# Tuning a minibinder against riboflavin kinase

The target is riboflavin kinase from Candidatus Magasanikbacteria.

Target sequence: MLGGKIIRGDGIGRTLGFPTANIDISPDKVHFDAGVYAARATLFGNVYKAALVIMKQPLKVEAHLLDYSGDDIYGQEIHFEPVQRVSTLERYDTMEELKRKIEKDILLVRVVFKDHIENADRDDHPM

Starting binder: FSAYLGNSAQFIKNQFESYRKDGDENKRKVLLEFLEKLLPISKEEGAKEDFIKLIEEIIKELQ

The predicted pose of the binder on its target:
């Protein structure tokens, strides 16, 4: 479990098509290794699926909320429960390599949540 | 997703340096298109002034 106040970023994720929440959190409160995680995000008491990215030294904690289309969330508190680490951070020589990595990681996150939904939810209605 | 990059400003500088080394027109076009899209978004997001100035400088040199 980790979380903090949503703060300003540089806009790169949004520019690539992946709006990103940047999280203000102390390093001593981050008990997860660097990497990309499938996580459940709680914002205003609602739960969203998220791709949570943790880099260390310097510490950066960022997230893309899957299927979020709400208003500006700067200054709000958000909390994450990481479910599974799906990927590692790499070095990228080109914008294309960067974008492809992000796309792949988001697909991996979706797979984790499809598996959890299929295993846990048996009350599926029409479809 | 600047965490993917570690240092976003340095990554952008490296893309510019890569273009300057060989003059590859595709590198210029790709970088310029990205930065022209990024600049207004970075301003709206409230990115640091040094980051905004860097993007503006590189756009000017790529045009």
């Amino acid at each position: 479990m980790l979380g903090g106040k949503i703060i300003r970023g540089d806009g790169i994720g949004r520019t690539l098509g992946f709006p990103t929440a940047n999280i203000d959190i102390s390093p001593d409160k981050v008990h997860f290794d660097a990497g990309v995680y499938a996580a459940r995000a709680t914002l205003f008491g609602n739960v969203y699926k998220a791709a949570l990215v943790i880099m260390k030294q310097p510490l950066k904690v960022e997230a893309h909320l899957l299927d979020y289309s709400g208003d500006d969330i700067y200054g709000q508190e958000i909390h994450f429960e990481p479910v599974q680490r799906v990927s590692t951070l790499e070095r990228y020589d080109t914008m294309e390599e960067l974008k492809r990595k992000i796309e792949k990681d988001i697909l991996l996150v979706r797979v984790v949540f499809k598996d959890h939904i299929e295993n846990a939810d048996r009350d599926d209605h029409p479809m | 997703f600047s965490a993917y990059l570690g240092n976003s400003a340095q990554f952008i500088k490296n893309q510019f340096e890569s273009y300057r080394k060989d003059g590859d027109e595709n590198k210029r076009k790709v970088l310029l298109e990205f930065l022209e899209k990024l600049l207004p978004i970075s301003k709206e997001e409230g990115a640091k002034e040094d980051f905004i100035k860097l993007i503006e400088e590189i756009i000017k040199e790529l045009q």

All structures and binding outcomes here are computed predictions, and none has been measured.

## 1. F34M

Q: The binder's F34, in helix 2, packs against the target's T15, L16 and M95. Can methionine stand in?

A: The variant comes out behind its parent, the best design so far, in the prediction. M34 keeps only M95, suggesting that a flexible chain covers this patch less well than a ring.

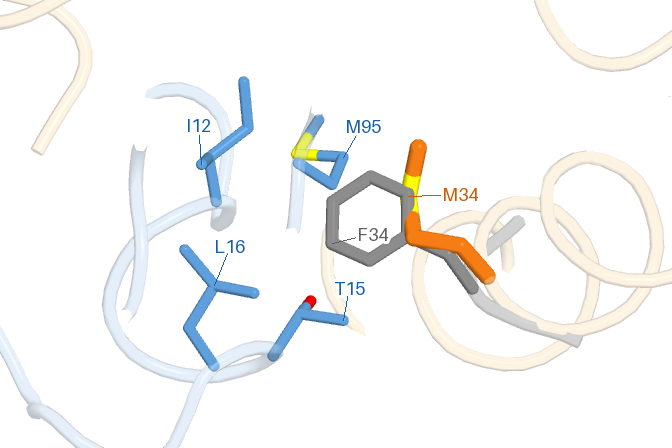
F34M near the target's I12, T15, L16 and M95, with the old side chain gray, the new one orange and target residues blue. Each close-up shows one of several predicted models, with close polar atoms joined by dashes; the text counts only contacts that most of the models share.

## 2. F11W

Q: In binder helix 1, F11 rests on target residues Y92, T94 and M95. What does a larger ring do?

A: The prediction comes out about level, so F11 stays. W11 packs on T94 and M95 and hydrogen-bonds to Y92's backbone, apparently an even trade.

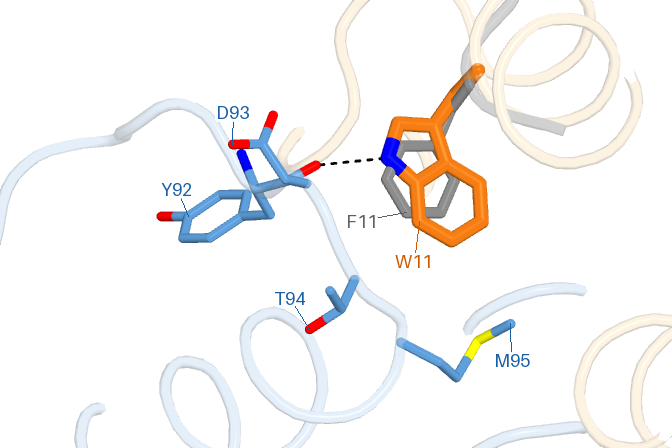
F11W beside target residues Y92, D93, T94 and M95.

## 3. G6L

Q: G6, in the binder's opening loop, makes a backbone hydrogen bond to the target's K60. How does leucine fare?

A: It falls behind in the prediction. L6 reaches target M55, but the K60 bond disappears and other contacts loosen. The branched side chain may disturb the loop.

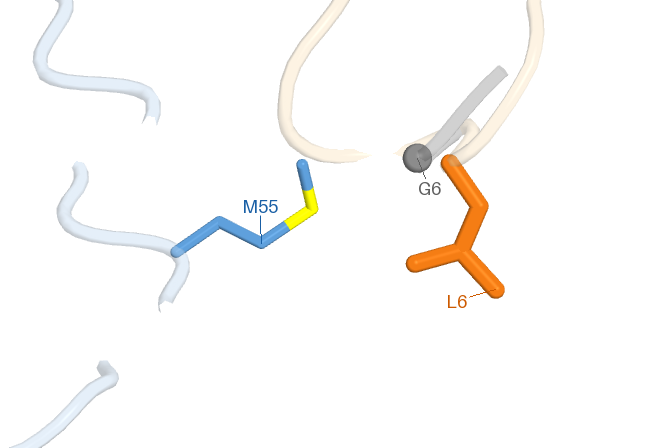
G6L with the target's M55.

## 4. E44D

Q: E44, in binder helix 2, forms a salt bridge with target R14. Does shortening it matter?

A: The two designs come out roughly even in the prediction, and E44 remains. D44 keeps the bridge, so charge probably matters more than length here.

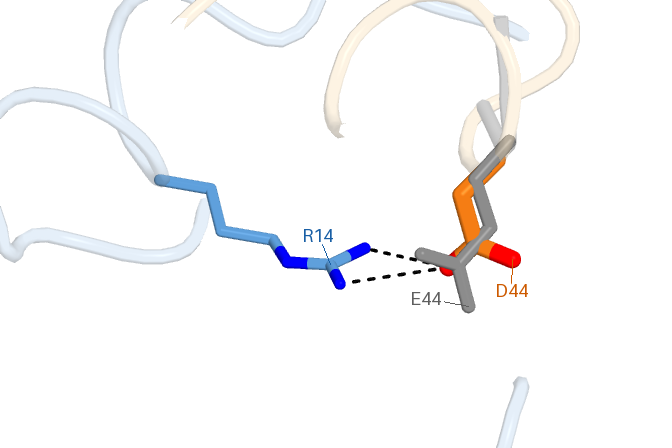
E44D with the target's R14.

## 5. F1T

Q: The binder's first residue, F1, packs against target F18, T20, V53, A63, H64 and I102. What happens with a small, polar threonine?

A: F1T comes out ahead in the prediction and becomes the parent. T1 lies against target I12 and G13, and its backbone hydrogen-bonds to E62. Perhaps the smaller residue lets the chain end settle more comfortably, despite the lost packing.

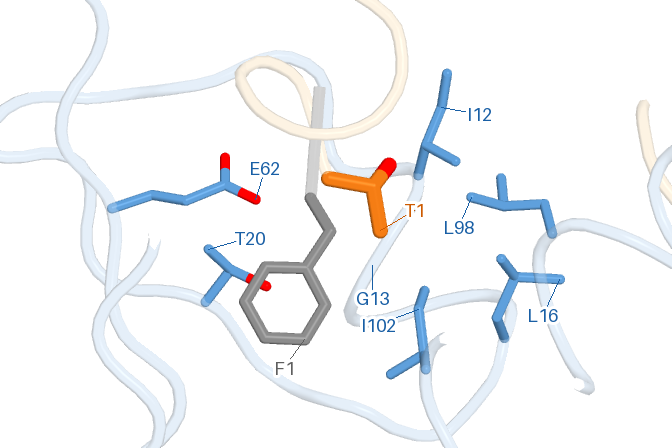
F1T among target residues I12, G13, L16, T20, E62, L98 and I102.

## 6. F34A

Q: In this parent, binder F34 touches target I12, T15, L16 and M95. Is alanine enough?

A: The variant lands far behind in the prediction, with no reliable binding arrangement. Removing the ring probably leaves this largely hydrophobic patch uncovered.

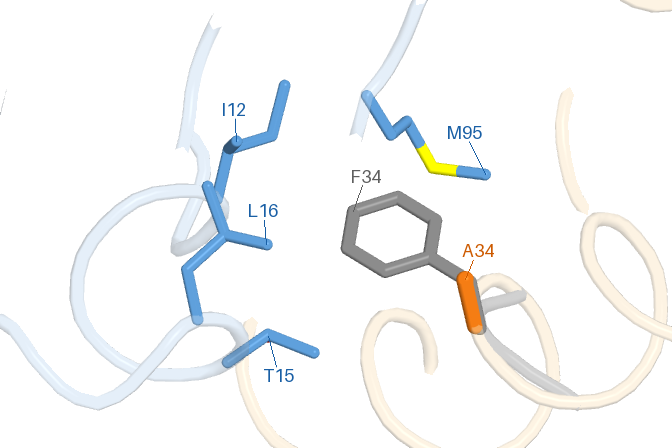
F34A laid onto the parent's pose, near target I12, T15, L16 and M95.

## 7. Q15L

Q: Q15, in binder helix 1, hydrogen-bonds to the backbone of target D93. What if it becomes nonpolar?

A: Neither design comes out clearly ahead in the prediction, so Q15 stays. L15 packs on target T94 and M95, which may offset the missing bond.

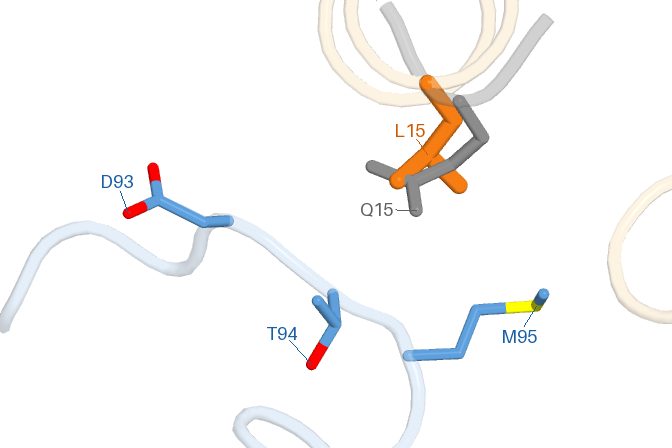
Q15L beside target D93, T94 and M95.

## 8. F34L

Q: Can leucine take over binder F34's packing against target I12, T15, L16 and M95?

A: In the prediction, it comes out behind. Like methionine, L34 holds only M95, so hydrophobicity alone seems insufficient.

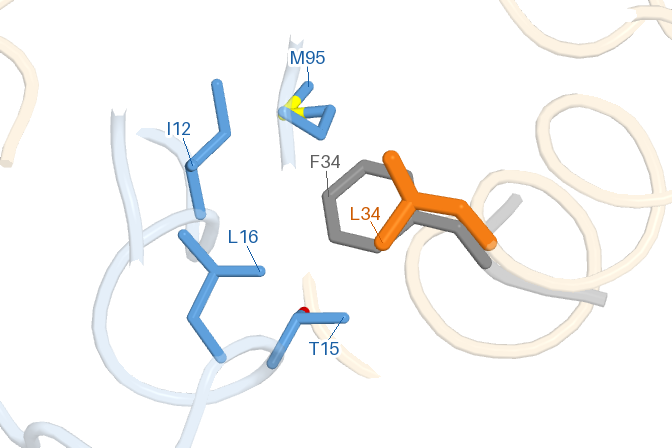
F34L near target I12, T15, L16 and M95.

## 9. A47Q

Q: A47, in the loop after binder helix 2, sits against target D10. How does glutamine do there?

A: This mutation puts the variant behind in the prediction. Q47 touches target G9 and D10 and bonds to G9's backbone, but binder E45 loses its backbone bond to target R8, and binder F51 leaves target I12. The extra bulk may displace its neighbours.

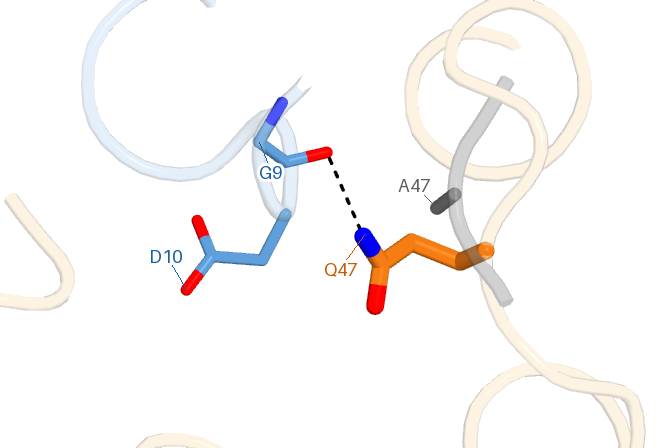
A47Q beside target G9 and D10.

## 10. G6E

Q: Binder G6 bonds through its backbone to target K60. What does glutamate change?

A: The prediction is about tied, and glycine stays. E6 touches target M55 and, unlike leucine, preserves the K60 bond while nearby loop contacts rearrange. The position evidently tolerates some side chains.

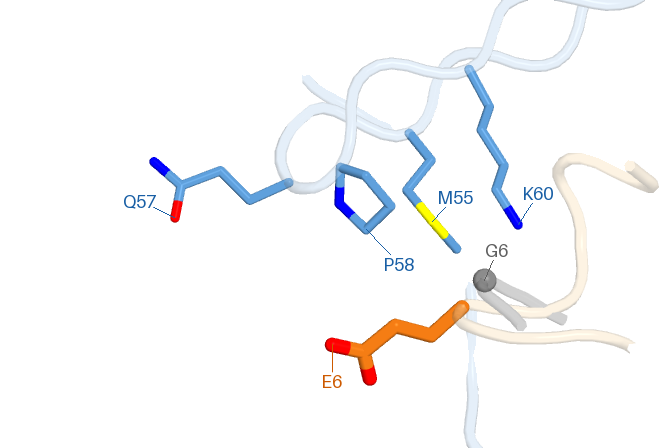
G6E with target M55, Q57, P58 and K60.

## 11. L31P

Q: L31, in binder helix 2, only grazes target M95. What follows from a proline here?

A: The variant comes out far behind in the prediction. P31 makes no lasting target contact, and binder F34 loses target I12. Proline lacks the backbone NH that helices rely on, so it probably distorts this one.

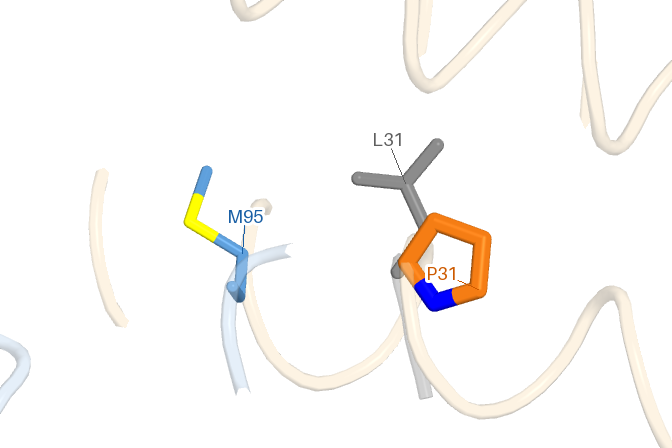
L31P near the target's M95.

## 12. E45W

Q: E45, in binder helix 2, salt-bridges target R14, hydrogen-bonds to Y74 and makes a backbone bond to R8. How does tryptophan compare?

A: It comes out behind the parent in the prediction. W45 packs on R14 and Y74, but those polar links vanish, as does binder E44's salt bridge. Packing seems a poor substitute for charge pairing here.

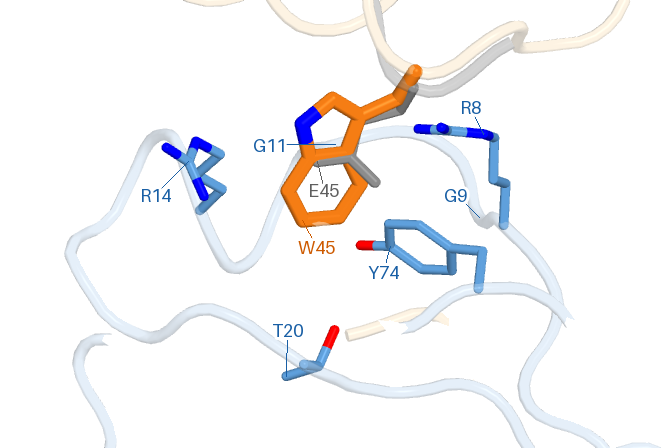
E45W among target R8, G9, G11, R14, T20 and Y74.

## 13. F34Y

Q: Binder F34 lies across target I12, T15, L16 and M95. What does adding a hydroxyl do?

A: The prediction puts F34Y ahead, making it the new parent. Y34 gives up I12 and T15 but packs on L16, M95 and E96, and hydrogen-bonds to E96. Binder F11 also reaches target L98. The gain plausibly comes from keeping a ring while finding a polar partner at the patch's edge.

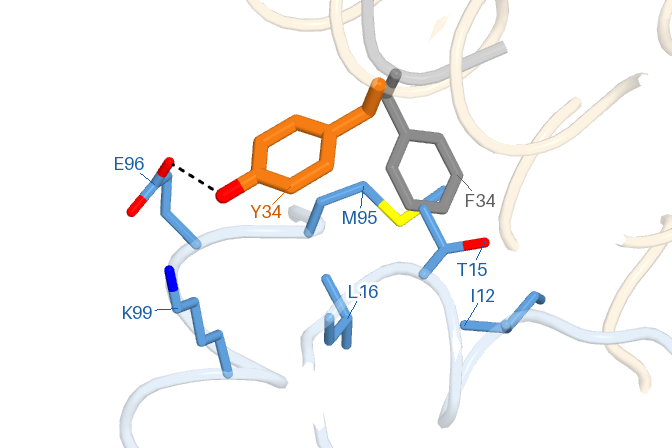
F34Y with target I12, T15, L16, M95, E96 and K99.

## 14. K37V

Q: K37, in binder helix 2, packs on target T15 and hydrogen-bonds to its backbone. Will valine serve?

A: Valine comes out behind in the prediction. V37 has no stable target contact, probably because it is too short, and its branching also suits helices less well.

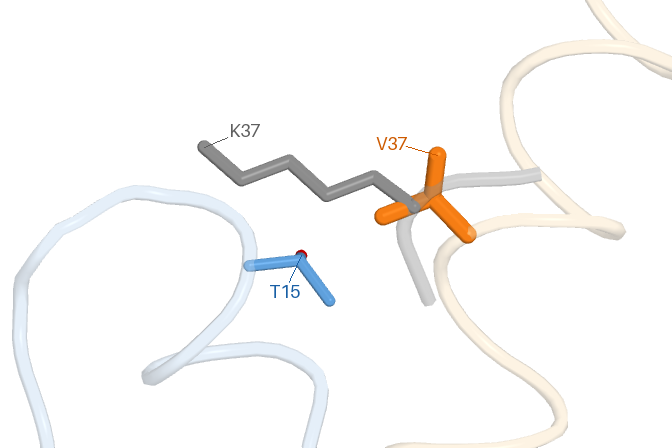
K37V near the target's T15.

## 15. E45D

Q: Binder E45 engages target R14 and Y74. What happens with the shorter acid?

A: The variant finishes behind in the prediction. D45 keeps the R14 bridge but, like tryptophan, makes no hydrogen bond to Y74. Reach as well as charge appears to count here.

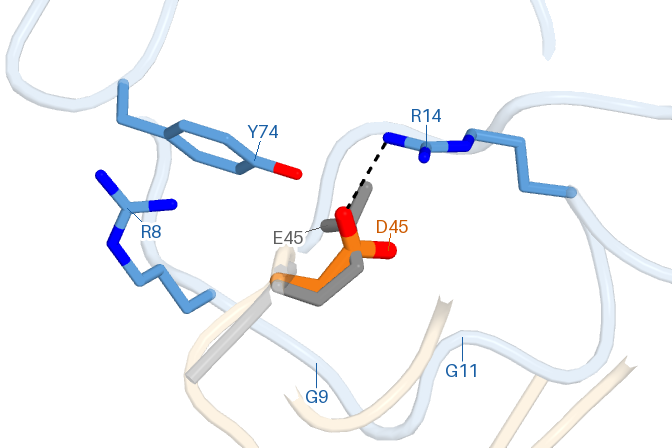
E45D among target R8, G9, G11, R14 and Y74.

## 16. A3N

Q: A3, in the binder's opening loop, packs on target V53, K60 and E62, with a backbone bond to E62. How does asparagine fare?

A: A3N comes out behind in the prediction. N3 holds no consistent target contact, suggesting that a larger, polar group fits poorly against these strands.

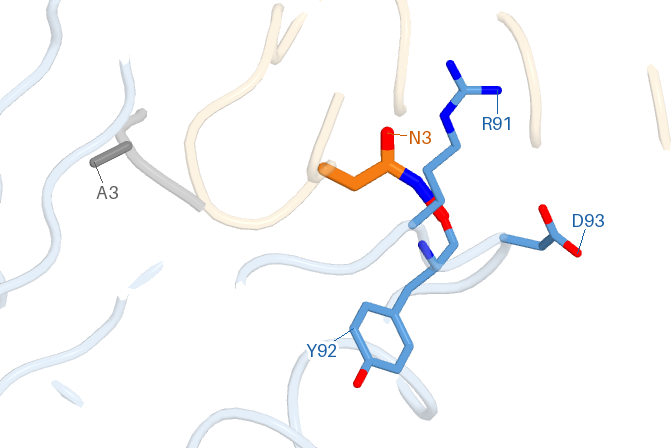
A3N with the parent laid onto the variant's pose, near target R91, Y92 and D93.

## 17. A47L

Q: Binder A47 touches target D10. What about a nonpolar replacement, leucine?

A: The prediction leaves it far behind, with no dependable placement on the target. Together with glutamine's result, this suggests little room beyond a methyl group.

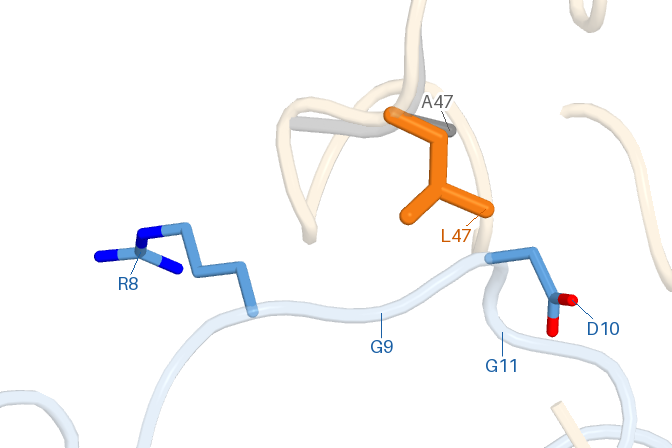
A47L laid onto the parent's pose, beside target R8, G9, D10 and G11.

## 18. F11Y

Q: Binder F11 now packs on target Y92, T94, M95 and L98. What does a hydroxyl do on this ring?

A: This variant comes out far behind in the prediction. Y11 hydrogen-bonds to the backbones of Y92, T94 and M95 but loses packing on T94 and L98. Burying the hydroxyl may be costly, since tryptophan's bulk was tolerated, but the contacts do not explain so large a drop.

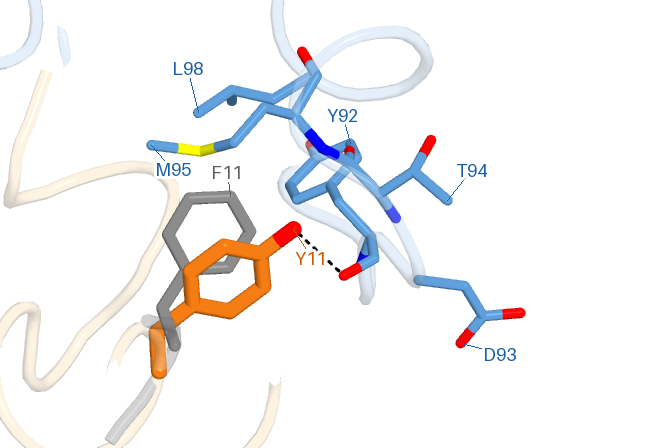
F11Y with target Y92, D93, T94, M95 and L98.

## 19. Y4R

Q: Y4, in the binder's opening loop, packs among target V36, V53, L89, Y92, L98, K101, I102 and D105, hydrogen-bonding to D105. Can arginine fill that role?

A: It comes out behind in the prediction. R4 finds no lasting contact, and binder T1 and S2 lose their backbone bonds to target E62. The mostly hydrophobic pocket probably disfavors a charge, leaving the loop unanchored.

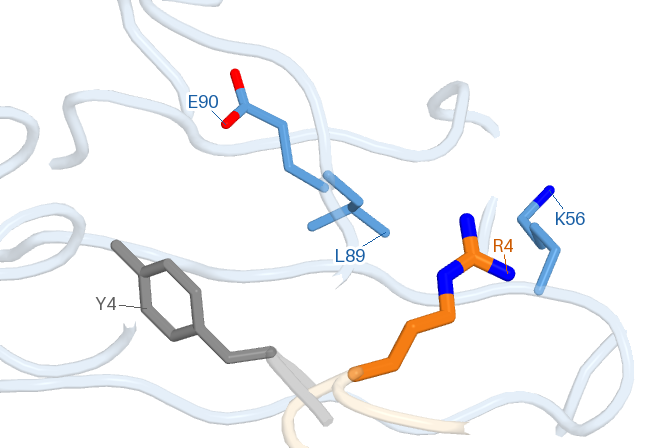
Y4R with the parent laid onto the variant's pose, near target K56, L89 and E90.

## What the target wants

The best design carries F1T and F34Y and comes out far ahead of the start in the prediction, with a confidently modelled interface.

Final binder: TSAYLGNSAQFIKNQFESYRKDGDENKRKVLLEYLEKLLPISKEEGAKEDFIKLIEEIIKELQ

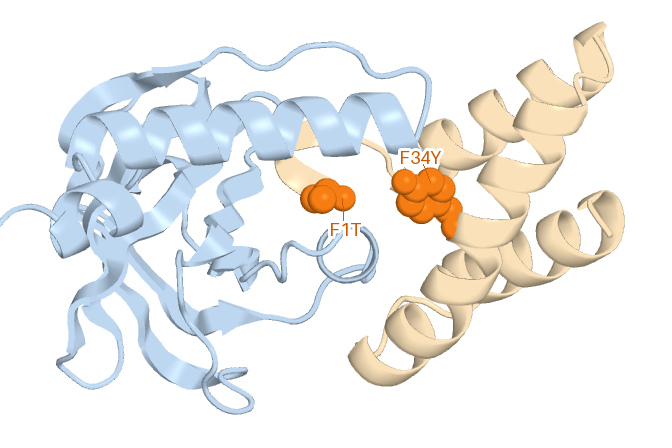
The final complex, with the target pale blue, the binder pale orange and side chains that differ from the start as orange spheres.

The predictions favor aromatic anchors on the binder: Y4 in the pocket by target L98, I102 and D105, phenylalanine or tryptophan at 11 against target M95, and tyrosine at 34 spanning target L16, M95 and E96. They favor threonine over phenylalanine at binder position 1, and alanine at 3, in a loop whose backbone bonds to target E62.

Along binder helix 2, they favor lysine at 37 reaching target T15, either acid at 44 facing target R14, and glutamate at 45 linking target R14 and Y74. Binder position 15 accepts glutamine or leucine.

In the binder, the predictions argue against nonaromatic residues at 34, bulk at 47, proline at 31, tyrosine at 11, leucine at 6 and arginine at 4.